User: The target is a bacterial DNA-binding protein from Clostridia, possibly just one domain of it: MLTKEIINETAKRMGCYRKDARELLLQHFVSVLTEAAVRGEKVHLAGLGTFYPARSRKPRKDGIRQTVLKFKAAKPLLRRINPNDGGELK

The starting design is a 92-residue minibinder: SEEEEREERREVIRLLRLLRRIQRRFARKGTSPAASPEERRRFRRSGVRRILRRVERALRALEEGRISPREAKEAGLQAIVRFISAASAVVS

Backbone model:
Amino acid sequence: MLTKEIINETAKRMGCYRKDARELLLQHFVSVLTEAAVRGEKVHLAGLGTFYPARSRKPRKDGIRQTVLKFKAAKPLLRRINPNDGGELK
Amino acid sequence: SEEEEREERREVIRLLRLLRRIQRRFARKGTSPAASPEERRRFRRSGVRRILRRVERALRALEEGRISPREAKEAGLQAIVRFISAASAVVS
Repeated sequence: MLTKEIINETAKRMGCYRKDARELLLQHFVSVLTEAAVRGEKVHLAGLGTFYPARSRKPRKDGIRQTVLKFKAAKPLLRRINPNDGGELK
Repeated sequence: SEEEEREERREVIRLLRLLRRIQRRFARKGTSPAASPEERRRFRRSGVRRILRRVERALRALEEGRISPREAKEAGLQAIVRFISAASAVVS
């Protein structure tokens, strides 16, 4: 799904102009996420999951573990993605 | 600088006007006579109107010089996260 298609569908569902949905999503929402990540803060989005900073598992070439931005999907979303799993998500 | 402050004020006004425009259109959709009783109930429970009123108050206060651009920007950024979460609950 391309960025343009995401913006068009979002605008349709929200009942707003496409240019407004584009500005909200690509400029402002991205800035909230990136600025929170820089500050070391989590961003929780109900129904979707949580973006959170974490140390990388493997160090870089210079031996230093970098802080990366990770995503953990909400358990209800994982159950919808994996309807045959018996609720073993930890 | 004075120029940087004026530019920040203009940018924050633009942000709050964007949010107001999106939220007003979303609210009109959620309270339309064509909306089902379930859709209306989801909209009322979502808190979108409260978020909109906060955005409108912040915009008016900034335009009238009653709050700083920094205070208004913080309100706008908080409203983005709250609105996305609230709108998700309505459309799902």

Where does it sit on the target?

Reply: On a largely helical surface. The binder's helix 1 runs along the target's stretch from K12 to H28, including a loop at G15, C16 and Y17. Its helix 4 meets the target's M14, L24, H28, F29 and V32. All structures here, and every gain, loss or tie, are computed rather than measured.

User: Binder R14 only grazes the target's E23. Is the design improved by R14S?

Reply: It appears not; predicted binding is unchanged. Serine grazes E23 too, so the arginine probably contributes little here. The starting design remains the current lead.

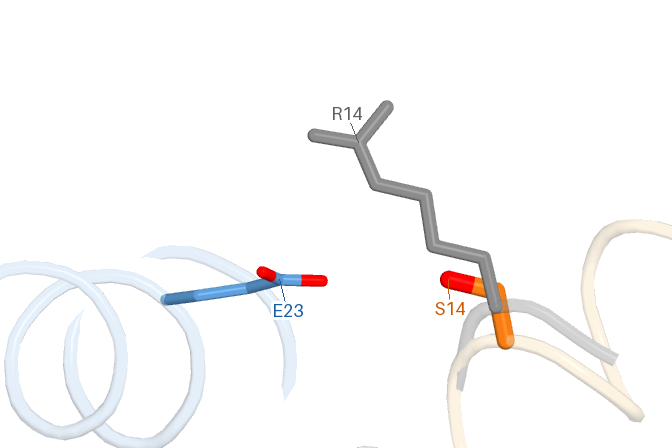
R14S beside the target's E23, with the old side chain in gray, the new one in orange and target residues in blue. Here and below, any dashes link polar atoms that lie close in one sampled model; the text counts only contacts that most of the models share.

User: Binder K29 hydrogen-bonds to the backbone of target K12 and R13, and binder I80 rests on target L24, H28 and F29. Does K29F+I80Y compromise recognition?

Reply: Yes, predicted recognition is badly compromised, and no reliable pose emerges. Phenylalanine cannot make lysine's side-chain hydrogen bonds, and tyrosine may be too bulky for isoleucine's place. Either could be responsible.

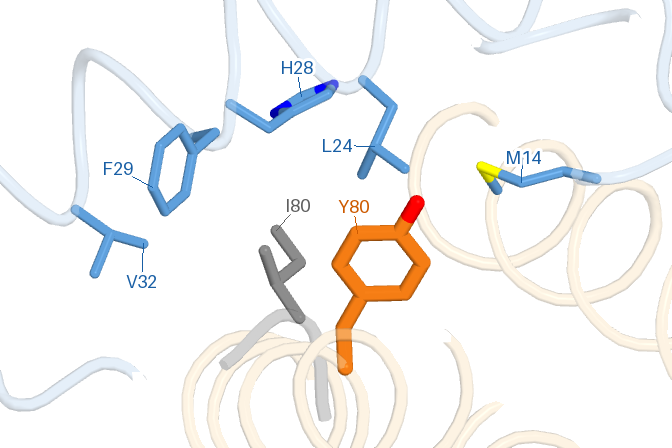
I80Y, laid onto the earlier design's pose, with the target's M14, L24, H28, F29 and V32.

User: Binder F26 lies against target M14. Rank F26L against the current lead: which binds more strongly?

Reply: Neither; they look equivalent in the prediction. Leucine still meets M14, and a few contacts appear elsewhere, including binder F83 with target L24. A nonpolar side chain seems to suffice without a ring. F26 stays.

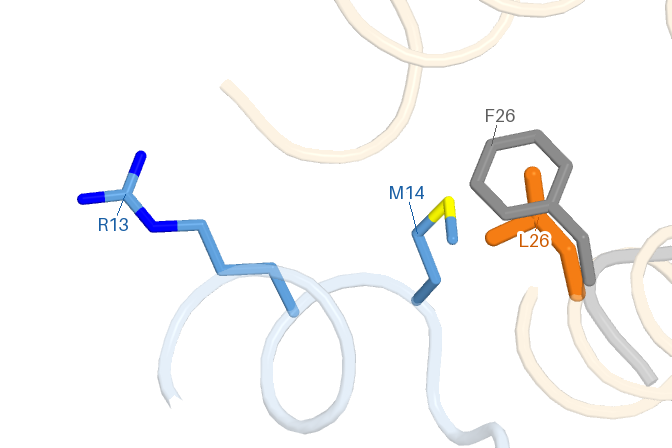
F26L with the target's R13 and M14.

User: Binder I22 touches target C16, D20 and L24. Is I22V a gain-of-affinity mutation?

Reply: No, predicted affinity is about the same. Valine, one carbon shorter, keeps C16 and D20 but no longer reaches L24, so that one contact looks dispensable. The lead keeps I22.

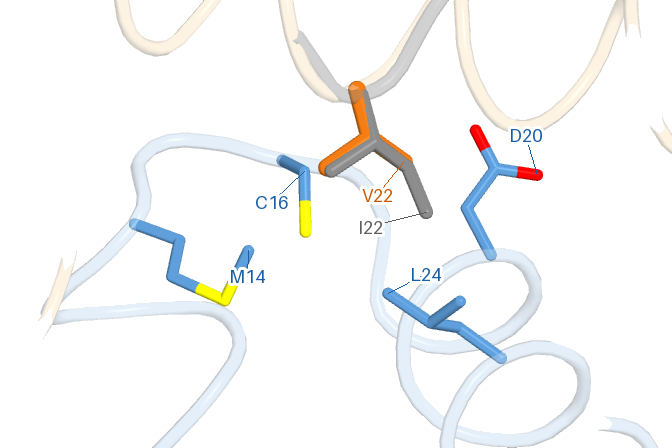
I22V among the target's M14, C16, D20 and L24.

User: Binder L18 sits against target D20, E23 and L24. Is L18H likely to gain or lose affinity?

Reply: It is likely to lose a great deal, and the model cannot place it with confidence. Leucine presumably fits against L24 and the carbon portions of the two acidic side chains in a way that a flat, polar ring cannot.

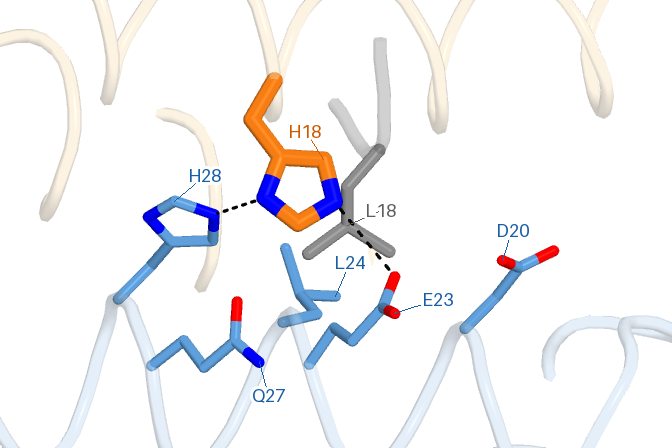
L18H with the target's D20, E23, L24, Q27 and H28.

User: Binder G30 makes no lasting contact with the target. Is the design improved by G30Y?

Reply: It appears so, and the predicted gain is large. Tyrosine hydrogen-bonds to the backbone of target R13, while binder K29 gives up its own bond there and binder V91 comes against R13. The long side chain probably bridges a gap that glycine leaves open, anchoring this end of helix 1. This variant becomes the current lead.

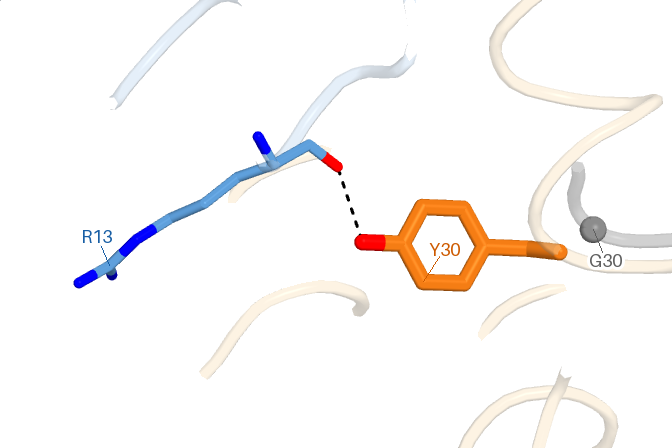
G30Y next to the target's R13.

User: Binder L15 leans on target H28, and binder L77 on target V32. Does L15A+L77Q compromise recognition?

Reply: No, predicted recognition improves. Alanine hardly reaches H28, but glutamine keeps the V32 contact and adds a hydrogen bond to target E35, which also forms a salt bridge with binder K73. Binder R21 loses touch with target Y17. Polar partners for E35 are a plausible explanation, though neither mutation is tested alone. Both are carried forward.

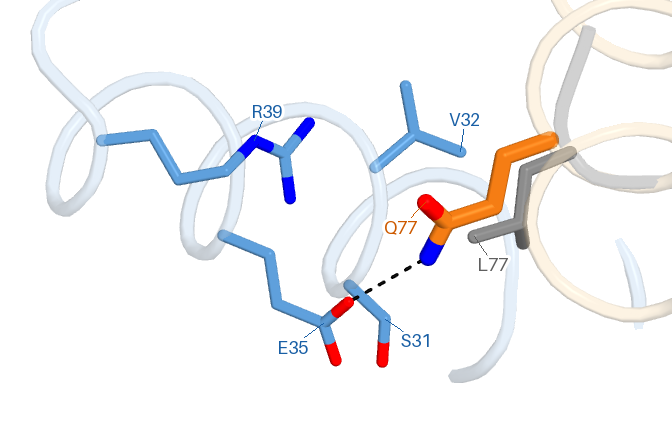
L77Q with the target's S31, V32, E35 and R39.

User: Binder G76 has no regular target contact, while binder I80 now touches target L24, H28, F29 and V32. Which binds more strongly, G76A+I80V or the current lead?

Reply: The predictions put them level. Alanine makes no steady contact either, and valine keeps all four of isoleucine's partners. This mostly hydrophobic patch seems to accept a slightly smaller branched side chain. Neither mutation is kept.

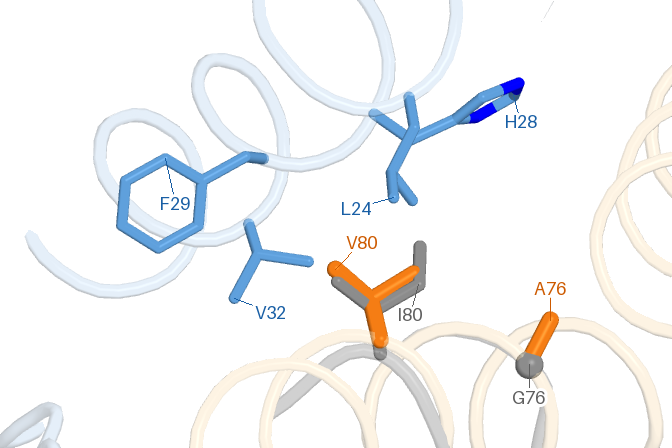
I80V and G76A, with the target's L24, H28, F29 and V32.

User: Binder R25 hydrogen-bonds to the backbone of target G15 and lies against Y17. Binder S88 just brushes target A46. Does R25H+S88K bring a gain of affinity?

Reply: No, it reduces predicted affinity. Histidine touches target C16 and Y17 but lacks the backbone bond. Lysine reaches target G47, yet brings its positive charge close to the target's R80. The lost bond, the repulsion or both could explain the drop.

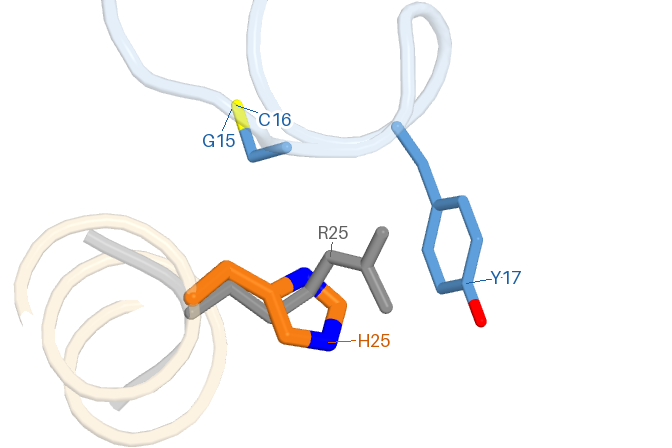
R25H by the target's G15, C16 and Y17.

User: Binder A72 has no steady partner on the target, and binder V91 touches target R13. Should A72G+V91I gain or lose affinity?

Reply: Likely neither; affinity probably holds. Glycine finds no partner either, and isoleucine meets R13 as valine does, so its extra carbon appears to add little. The lead is unchanged.

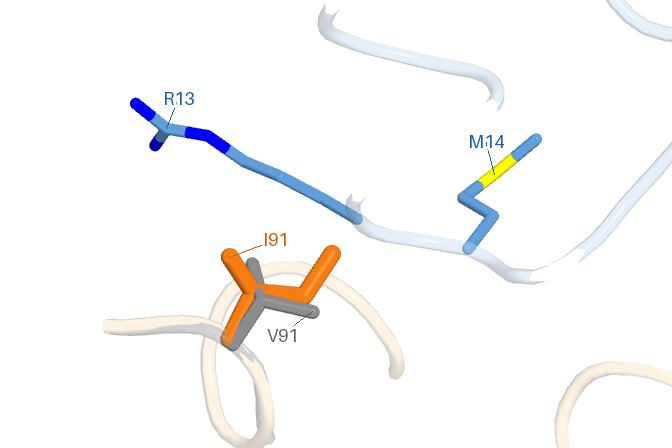
V91I with the target's R13 and M14.

User: Binder R21 forms a salt bridge with target D20. Is the design improved by R21L?

Reply: It appears not; the predicted binding hardly moves. Leucine loses the bridge and only skims D20. The charge pair may be worth little because water competes for both partners. R21 stays.

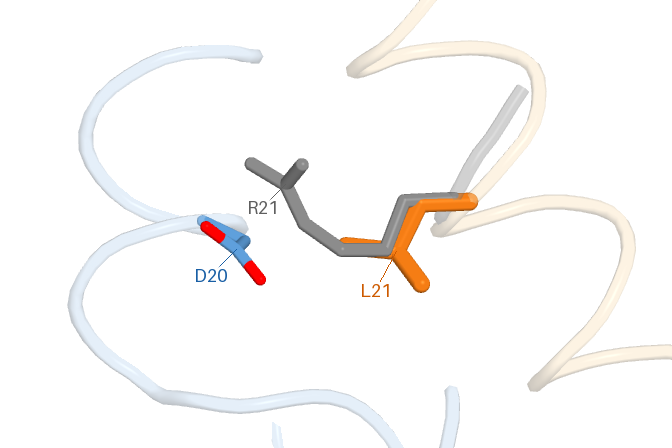
R21L opposite the target's D20.

User: Binder I22 still meets target C16, D20 and L24, and binder K73 pairs with target E35. Does I22Y+K73E compromise recognition?

Reply: Yes, severely in the prediction, with no trustworthy pose. Tyrosine may overfill a space that suits isoleucine or valine, and glutamate would put a negative charge near E35. Their effects cannot be separated.

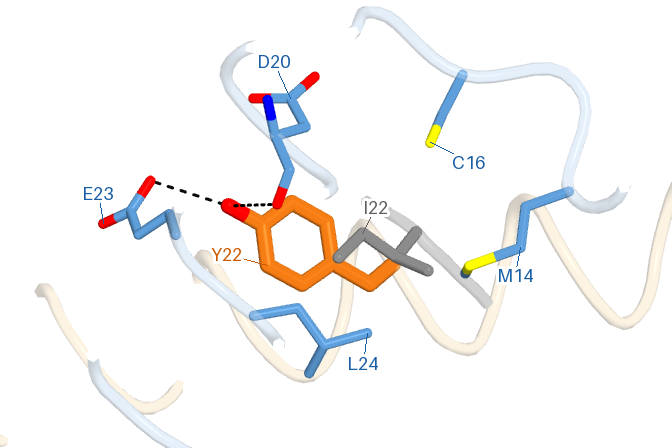
I22Y with the target's M14, C16, D20, E23 and L24.

User: Binder S88 has only its glancing contact with target A46, and binder V91 rests on target R13. How does S88I+V91I rank against the current lead?

Reply: The variant appears stronger and becomes the current lead. Binder I88 settles against target G47 and L48, and I91 stays on R13. Binder V81 and I84 both pick up target L45, and binder R21 regains target Y17. Broader hydrophobic packing along the target's strand is a likely reason. The new direct contacts are at position 88, and V91I makes no difference when paired with A72G, but S88I is not tested alone.

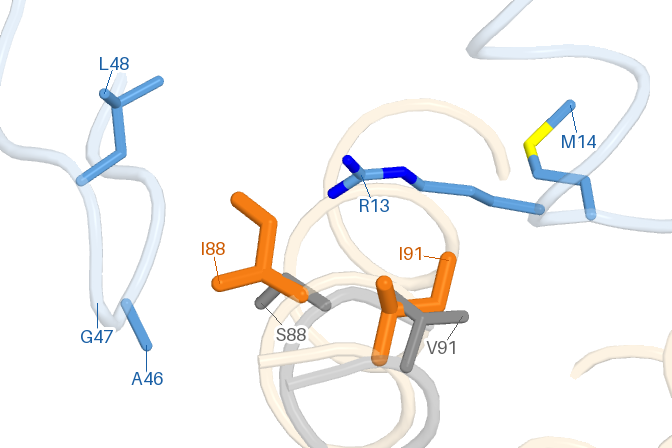
S88I and V91I with the target's R13, M14, A46, G47 and L48.

User: With binder I88 now on target G47 and L48, is I88L a gain-of-affinity mutation?

Reply: No, computed affinity is essentially unchanged. Leucine keeps L48 and lets go of G47, suggesting that nonpolar bulk matters more here than exact branching. I88 is retained.

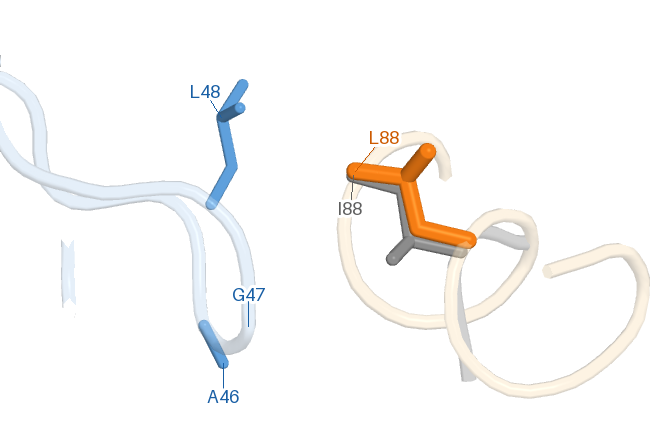
I88L near the target's A46, G47 and L48.

User: In the current lead, binder I80 contacts target L24, H28 and V32. Is I80S likely to gain or lose affinity?

Reply: A large loss is expected. Serine has only a faint contact with L24. Other interactions go too, including binder I22 with target C16 and the bridge from binder K73 to target E35. A small polar side chain probably leaves unfilled a patch that valine can still cover, unsettling the surrounding interface.

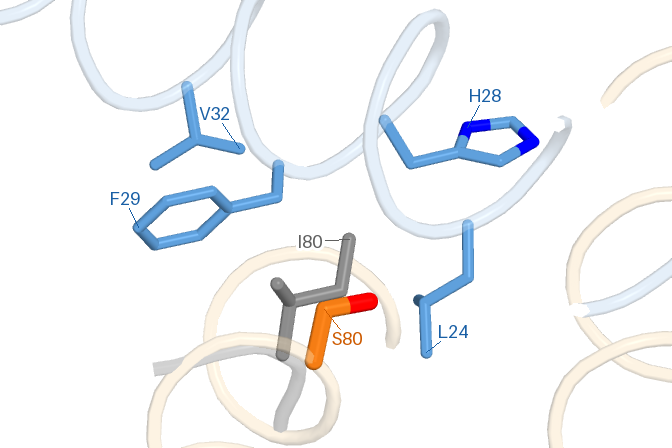
I80S with the target's L24, H28, F29 and V32.

User: Binder L18 now rests on target D20 and E23, and binder Y30 bonds to the backbone of target R13. Is the design improved by L18R+Y30Q?

Reply: It appears not; predicted binding worsens sharply, and the pose is too uncertain to read contacts from. Arginine might seem a natural partner for two acids, but like histidine it gives up leucine's nonpolar shape. Glutamine may also fall short of R13. The blame cannot be assigned to either alone.

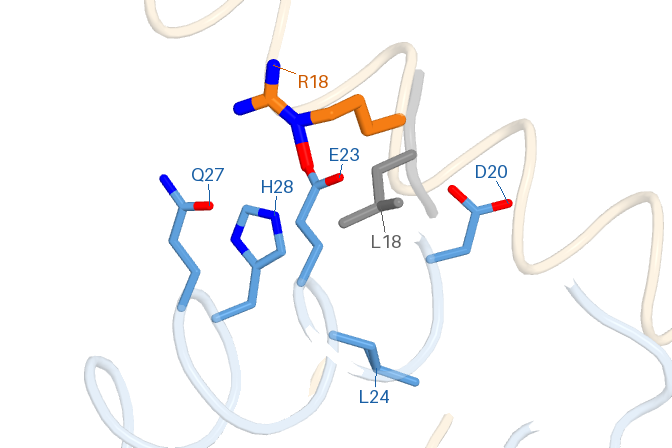
L18R with the target's D20, E23, L24, Q27 and H28.

User: Binder R21 touches target Y17 and forms its salt bridge with D20, while binder I88 covers target G47 and L48. Does R21K+I88S compromise recognition?

Reply: Yes, the modelled recognition is weaker. Lysine preserves both the Y17 contact and the bridge. Serine merely brushes target A46, and binder I84 loses target L45. The lost packing is the more visible change and fits the earlier results at position 88, although this pair does not isolate it.

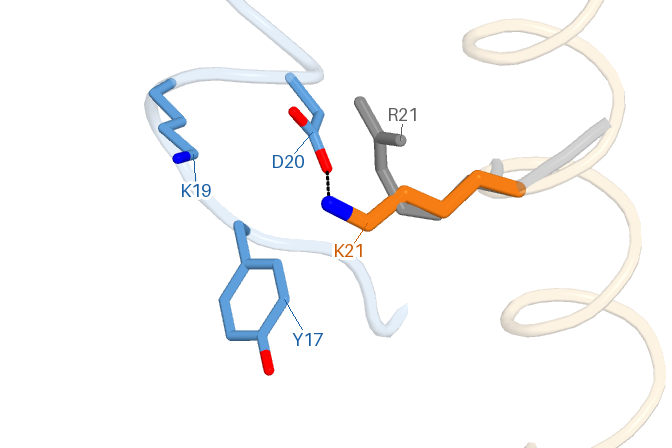
R21K with the target's Y17, K19 and D20.

User: Which design is best overall?

Reply: The one carrying L15A+G30Y+L77Q+S88I+V91I. It is predicted to bind far better than the starting design, with a confidently modelled interface.

Its sequence is: SEEEEREERREVIRALRLLRRIQRRFARKYTSPAASPEERRRFRRSGVRRILRRVERALRALEEGRISPREAKEAGQQAIVRFISAAIAVIS

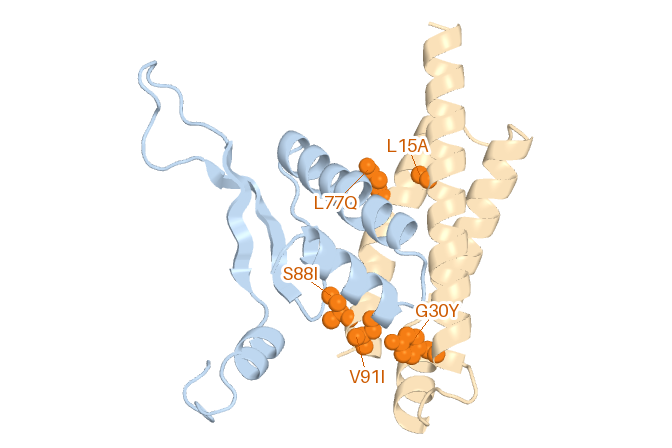
The whole final complex, with the target in pale blue, the binder in pale orange and the side chains that differ from the start as orange spheres.

User: What does this target want from a binder?

Reply: The predictions favor a nonpolar center with hydrogen bonds at its edges. On binder helix 1, that means leucine at 18 against target D20 and E23, isoleucine or valine at 22 by target C16, and phenylalanine or leucine at 26 on target M14. Tyrosine at 30, bonding to the backbone of target R13, gives the clearest gain from a single mutation. Binder R25 and K29 also bond to target backbone and seem worth keeping, though each is changed only within a pair.

On helix 4, they favor isoleucine or valine at 80 over target L24, H28 and V32, and isoleucine or leucine at 88 against target L48. The best design also offers Q77 and K73 to the target's E35. Binder positions 14 and 21 look tolerant.

The clearest things to avoid are histidine at 18 and serine at 80. On the weaker evidence of paired mutations, the predictions also disfavor arginine at 18, tyrosine at 22 or 80, a negative charge at 73, and lysine or serine at 88.